Designing a minibinder against a plasmid recombination enzyme

The target was a plasmid recombination enzyme from Bacillota, possibly a single domain of it.

Target sequence: MSYFFIIKMQKLKASEILEAQFHNQREGVSKTNPYIDKEKSHLNYDILNPQRIDYQEAVEKRIEKAILSKKKIRKDAVRLCEILISSEKDFFNKLSEKEIKRFFMKGLEFLQKRYGAENIIYATVHYDEKTPHMHVGFVPITEDFRLNANDIFTRLNLVMLQDDLLIHLNEAGFVLKRSVSGNREELAKMFF

Starting sequence of the 63-residue minibinder: DKKLLKKFKEFYKKEGDKYPNPLEAFEAFYDDFFFNTDEGAGFWFTLELILPSAILFFRLMRQ

Predicted structure:
Amino acid sequence: MSYFFIIKMQKLKASEILEAQFHNQREGVSKTNPYIDKEKSHLNYDILNPQRIDYQEAVEKRIEKAILSKKKIRKDAVRLCEILISSEKDFFNKLSEKEIKRFFMKGLEFLQKRYGAENIIYATVHYDEKTPHMHVGFVPITEDFRLNANDIFTRLNLVMLQDDLLIHLNEAGFVLKRSVSGNREELAKMFF
Amino acid sequence: DKKLLKKFKEFYKKEGDKYPNPLEAFEAFYDDFFFNTDEGAGFWFTLELILPSAILFFRLMRQ
Repeated sequence: MSYFFIIKMQKLKASEILEAQFHNQREGVSKTNPYIDKEKSHLNYDILNPQRIDYQEAVEKRIEKAILSKKKIRKDAVRLCEILISSEKDFFNKLSEKEIKRFFMKGLEFLQKRYGAENIIYATVHYDEKTPHMHVGFVPITEDFRLNANDIFTRLNLVMLQDDLLIHLNEAGFVLKRSVSGNREELAKMFF
Repeated sequence: DKKLLKKFKEFYKKEGDKYPNPLEAFEAFYDDFFFNTDEGAGFWFTLELILPSAILFFRLMRQ
């Protein structure tokens, strides 16, 4: 039996980075998600960061090191992109804890190769919501060292990302499939 | 997401008559909102919903 592979993404401007940090690192008293089981939050971890980090500081350091232009970066530029990786609840229920960790490690490994390991700031795995999932954040630095999310997340790149990451995970032994026509029906119910 | 739905309703008021049904209007909105406007920053996008026509074209090229 195969399960749906789930990928979501988000582009973040400087003003939106703090909210992402608070959500991903479970900081503050924010009432962001009523489905968070606080008793399970201790199971959350970050593959890259054993301790809490300051997202804005890390993003700024990477931009400063990598960007060749001396021109000022616009305040409204996208500075952080986030990819969420998950699957259905039953996919995770059939895996051991070690296998779930390996699943997310393989996902991160792919994203490090595709988008540059030095650009990836965090890889946070949440166990304290409905279904395990991983948030991977990276600074959208192009191969010619510009800050430009849309030159990285082109239509073609996104199609290739979905297909190639699924293949990578299948080759690692995880039985996953692309989402199908059900997404359009679910979308219609949610938005219409 | 309530914020996304509100943005779609604004789009639909302006552009909805150009599409045969609300689903096709939403697909055009979703693609445009992600790629062609800064307003899409801060919103979560499900990858399978962004490129239905591009996905078909790309898969045909991979055959």

The site on the target included a strand running from I7 to K11, a helical face bearing R155, L158 and Q162, and a C-terminal segment around R184. In the starting design, the binder's second, third and fourth helices met the helical face, while the loop between the second and third followed the strand. This design was the initial running best. All structures and outcomes here came from computer prediction, not from laboratory measurement.

1. For the binder in complex with the target, W44Y+F45Q+R62E was predicted to reduce affinity greatly. Binder W44 had rested against target K8, M9, Q10, E82, L84 and H135, binder F45 had shared a backbone hydrogen bond with target M9, and binder R62 had formed salt bridges with target D163 and D164. The candidate could not be placed reliably. A smaller ring or the reversed charge could have been responsible, but neither was tested alone.

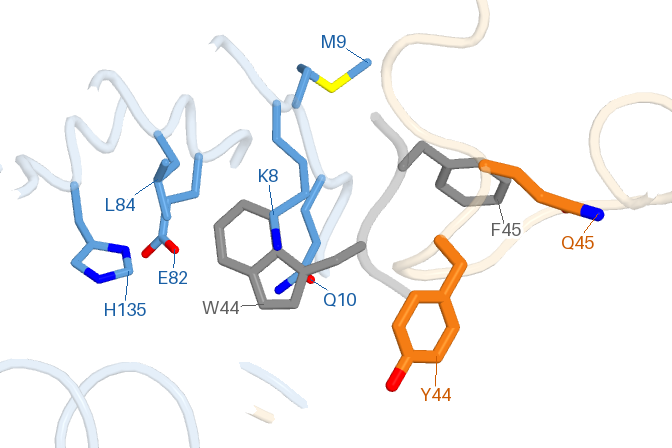
W44Y and F45Q, with old side chains in gray, new ones in orange, and target K8, M9, Q10, E82, L84 and H135 in blue. The close-ups each come from a single predicted structure, whose polar contacts are dashed; a bond that most other predictions lack is treated as absent in the text.

2. The candidate P22A+L47T+I55L was modelled as a looser binder than the running best, and its position on the target was uncertain. Binder L47 had hydrogen-bonded to the backbone of target I7 and nestled among I7, M9, L158, L161 and Q162, whereas binder P22 and I55 only grazed the target. Placing a short, polar threonine in that largely hydrophobic pocket was the likeliest cause, though not an isolated one.

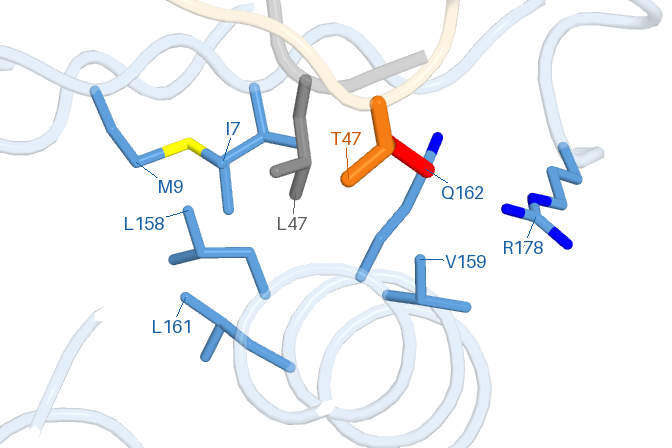
L47T among target I7, M9, L158, L161 and Q162.

3. In the F8W+L23M+F34S candidate, the predicted association was far weaker than in the running best, and no dependable pose emerged. Binder F34 had packed against target M9, K11 and L158, binder L23 had touched target F192, and binder F8 had lacked a consistent partner. Serine could not replace the nonpolar surface of a phenyl ring, although the other substitutions may have contributed.

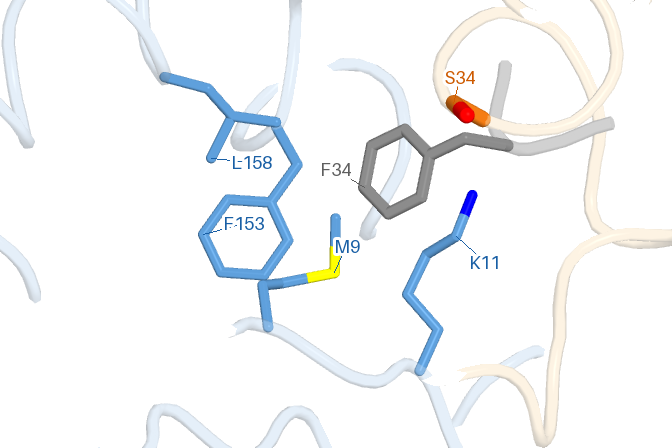
F34S beside target M9, K11, F153 and L158.

4. Next to the running best, G42F+A54I was predicted to bind far worse. Binder G42 had paired backbone to backbone with target K11, while binder A54 only brushed target V159. The new arrangement was uncertain. Glycine permits close approaches and backbone angles that larger residues resist, so its loss may have disturbed the pairing, but A54I could not be excluded.

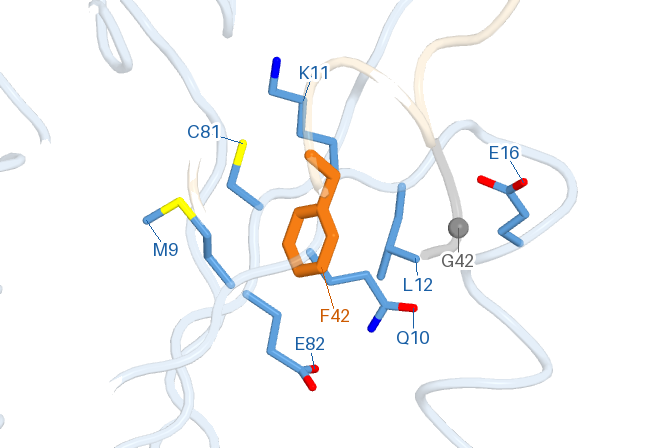
G42F laid onto the earlier design's pose, near target M9, Q10, K11 and L12.

5. When L51F was introduced, the modelled complex was about as tight as before. Binder L51 had lain against target R155, L158 and V159. Phenylalanine kept R155 and L158 but lost V159, and binder E48 gained a salt bridge with target R178. This surface apparently accepted either hydrophobic side chain, and the substitution was not retained.

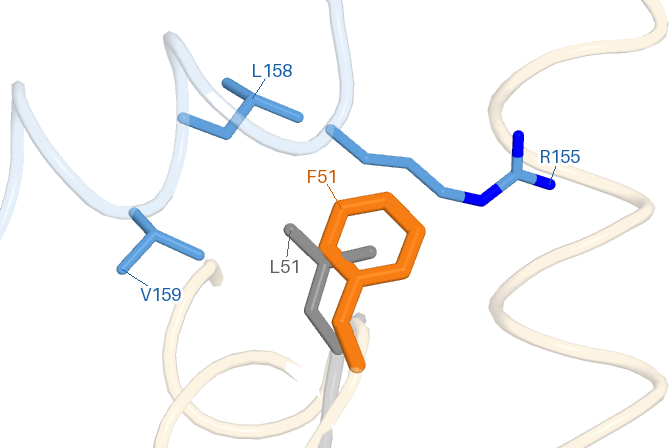
L51F against target R155, L158 and V159.

6. For E27S, the prediction was that binding stayed about the same. Binder E27 had formed a salt bridge with target R184, and serine made no lasting contact in its place. The ion pair seemed to contribute little, as often happens when water competes for both charges. The running best kept its glutamate.

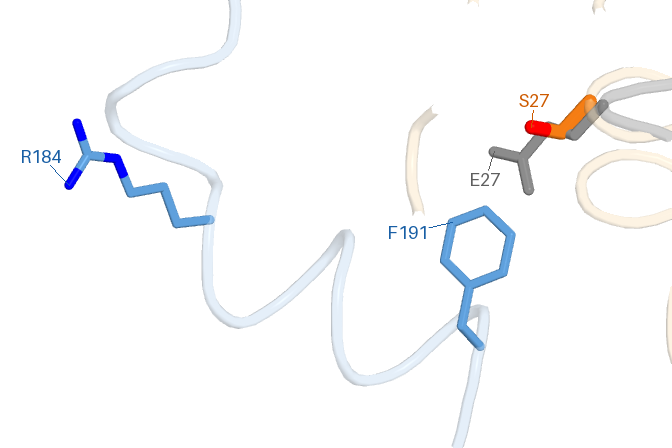
E27S with target R184 and F191.

7. In the modelled complex, I55A was a roughly affinity-neutral substitution. Binder I55 had made only glancing contact with target V159 and R178. Alanine still grazed V159, and binder E48 now packed against R178. The larger side chain appeared dispensable in this pose, but the substitution was not carried forward.

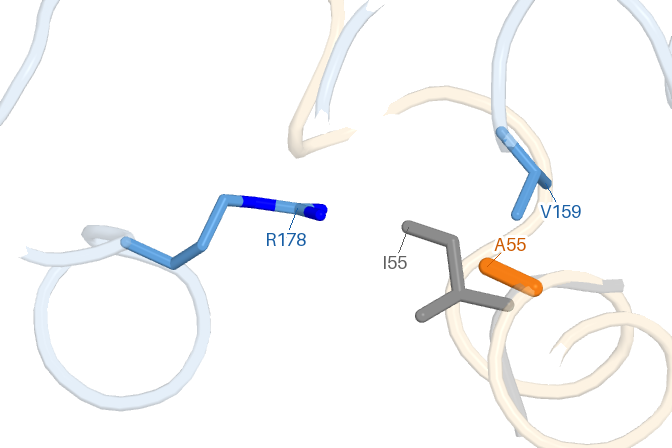
I55A near target V159 and R178.

8. Evaluation of A41Q predicted a far looser binder than the running best. Binder A41 had packed against target K13, just beside the backbone pairing between loop and strand, and the glutamine candidate had no trustworthy pose. Because the substitution stood alone, the loss could be assigned to it. A plausible reason was that a long, polar side chain did not fit where a methyl group had sat.

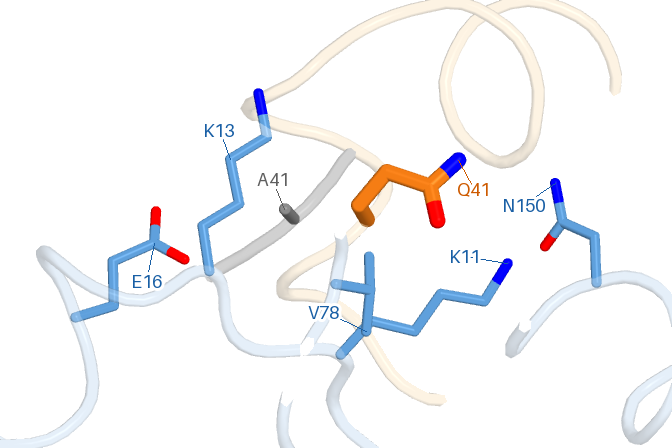
A41Q laid onto the earlier design's pose, near target K11, K13, E16, V78 and N150.

9. With L23W+D38Y, the computed interaction was much weaker than in the running best, and the binder's placement was unresolved. Binder D38 had formed a salt bridge with target R74 and a backbone hydrogen bond to K13, despite lying near the like charge of target D76. Tyrosine removed the charge and added bulk. Tryptophan might also have crowded target F192, which binder L23 had touched, so the cause remained open.

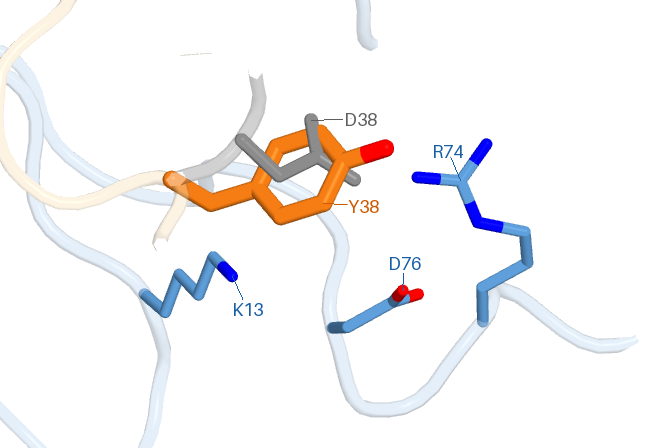
D38Y laid onto the earlier design's pose, with target K13, R74 and D76.

10. Compared with the running best, F43N+W44E+L47T was expected to bind much worse. Binder F43 had only skimmed the target strand, but binder W44 and L47 had packed extensively against it and its neighbors. No reliable pose showed what the replacements did. Exchanging large nonpolar side chains for polar ones probably removed that packing, in agreement with candidates 1 and 2, though the individual effects were not separable.

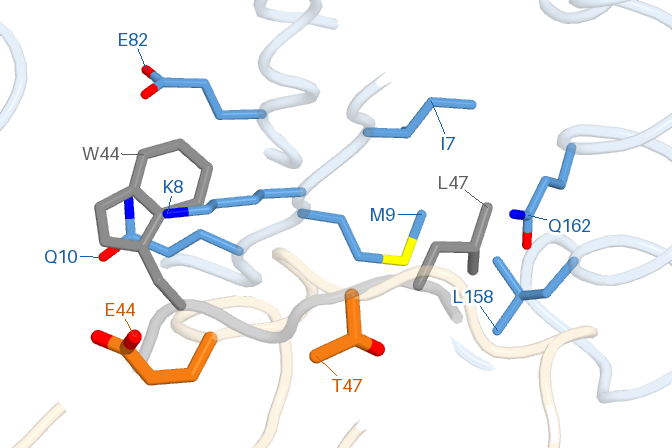
L47T and W44E laid onto the earlier design's pose, with target I7, K8, M9, Q10, E82, L158 and Q162.

11. When F26A+L49V+I55L was introduced, the predicted complex was weaker and its geometry uncertain. Binder F26 had packed against target L187 and F191, binder L49 had met target N183 and L187, and binder I55 had been marginal. Removing the phenyl ring may have cost packing at the interface or within the binder, but the effect could not be assigned to one substitution.

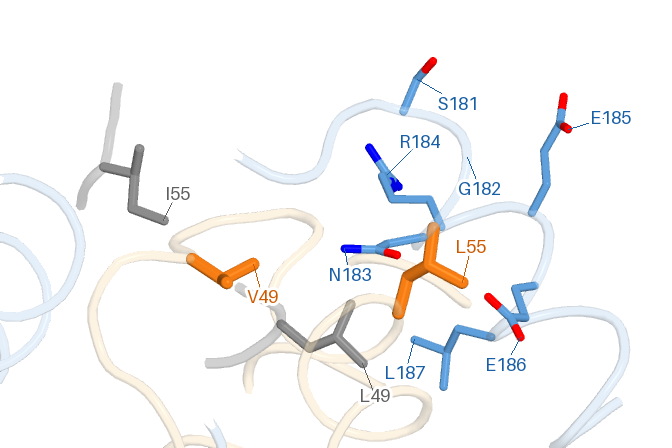
I55L and L49V laid onto the earlier design's pose, beside target S181 through L187.

12. In the F8W+G42K candidate, modelled binding was far weaker than in the running best, with no convincing pose. Binder F8 had made no persistent contact, whereas binder G42 had hydrogen-bonded to the backbone of target K11. Together with candidate 4, this suggested that the loop needed glycine there. However, F8W had also appeared in candidate 3 and might itself have been harmful.

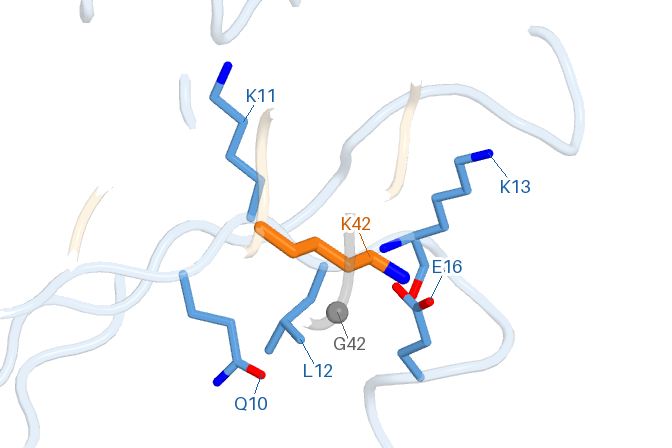
G42K laid onto the earlier design's pose, near target Q10, K11, L12, K13 and E16.

13. Next to the running best, L47P was predicted to bind worse, and it could not be positioned with confidence. This substitution isolated the binder leucine that had occupied the pocket around target I7, M9, L158 and L161. Proline, like threonine, probably filled that space poorly. It also lacks an amide hydrogen and constrains the chain, which could have disrupted the backbone bond to target I7.

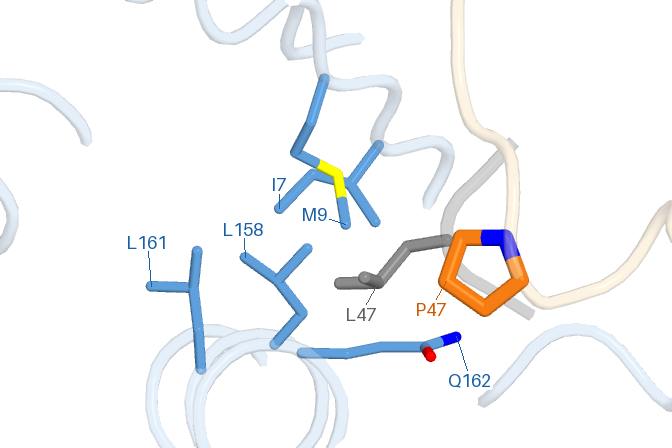
L47P among target I7, M9, L158, L161 and Q162.

14. For K3E+T37S+P52N, the prediction was better binding, and all three substitutions entered the running best. None of the original residues had contacted the target consistently, and of the new ones only binder N52 reached it, brushing R184. Elsewhere, binder E48 gained a salt bridge with target R178 and binder L51 packed against target Q162, while binder F35 lost its backbone hydrogen bond to target N150. Removing proline may have let the adjacent helix settle differently, but no substitution could be credited alone.

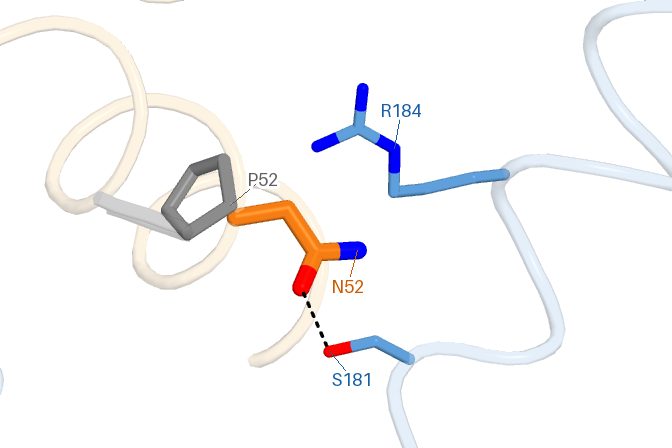
P52N near target S181 and R184.

15. In the modelled complex, L49E was an affinity-enhancing substitution, and it was carried forward. Binder L49 had packed against target N183 and L187, whereas glutamate found no regular partner. Binder L23 and F26 also lost contact with target L187, as did binder F8 with target F191. In exchange, binder S37 gained a backbone hydrogen bond to target N150, binder D38 renewed its salt bridge with target R74, and binder A41 packed against target K11. The gain may have come from this wider adjustment, since the glutamate's own contacts did not explain it.

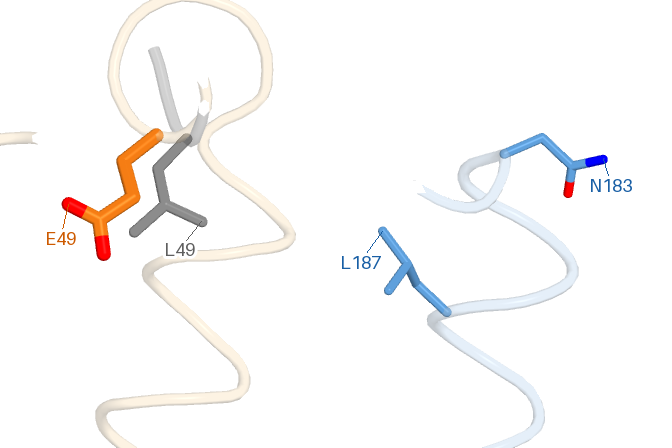
L49E with target N183 and L187.

16. The candidate E24D+Y30F was computed to be a tighter binder than the running best, and both substitutions were kept. Binder E24 had scarcely reached target R184, but the shorter aspartate formed a salt bridge with it. Neither ring at binder position 30 made a sustained target contact. Binder E48 and N52 gained hydrogen bonds to target Q162 and S181, respectively, while binder I50 lost its packing against target L158. The new ion pair was a plausible contributor, although an indirect effect of Y30F remained possible.

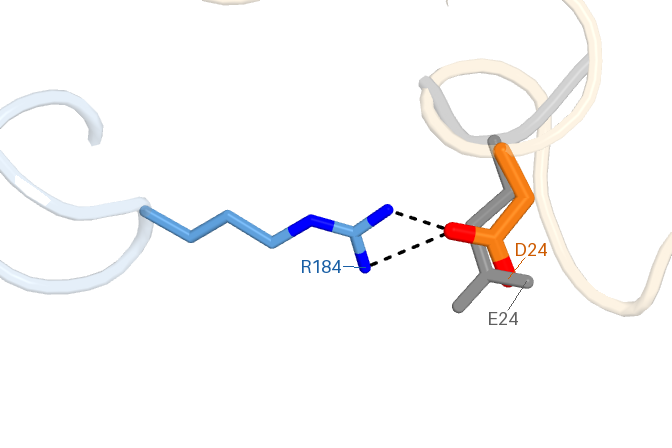
E24D beside target R184.

The best design overall was candidate 16, which carried K3E+E24D+Y30F+T37S+L49E+P52N. It was predicted to bind far better than the starting design, and its interface was modelled with confidence. Its fourth helix had changed partners: binder F58, initially against target L156, V159 and M160, now lay against L187, A188, F191 and F192.

Final sequence: DKELLKKFKEFYKKEGDKYPNPLDAFEAFFDDFFFNSDEGAGFWFTLEEILNSAILFFRLMRQ

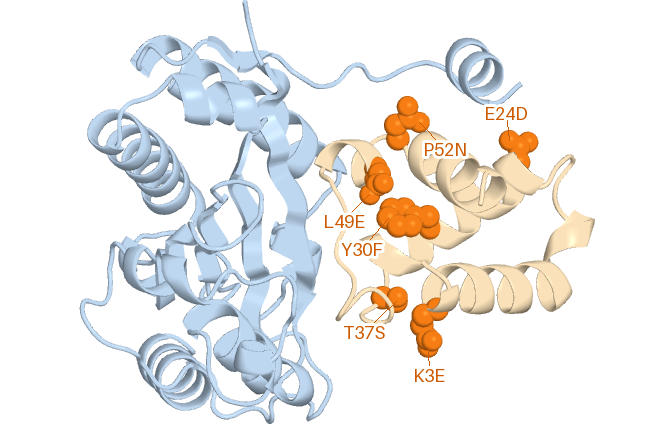
The whole final complex, with the target in pale blue, the binder in pale orange, and side chains that differ from the start as orange spheres.

Taken together, the predictions favored a binder that paired its backbone with the target strand, joining binder G42, F45 and L47 to target K11, M9 and I7, respectively. Single substitutions gave the clearest support for a small alanine at binder position 41 and a pocket-filling leucine at 47. Contacts and combined substitutions suggested keeping glycine at 42, a broad tryptophan ring at 44, phenylalanine at 34, and an aspartate at 38 facing target R74. Binder F35 and F58 supplied further aromatic packing but were never varied, and binder position 51 accepted either leucine or phenylalanine.

Around target S181 to R184, the predictions favored polar or acidic binder residues: glutamate at 49 and, with less direct evidence, aspartate at 24 and asparagine at 52. The salt bridge from binder E27 appeared optional in the starting design. The predictions disfavored glutamine at binder position 41, proline at 47, and combinations that added bulk at 38 or 42 or reduced the nonpolar side chains at 26, 34, 44 or 47.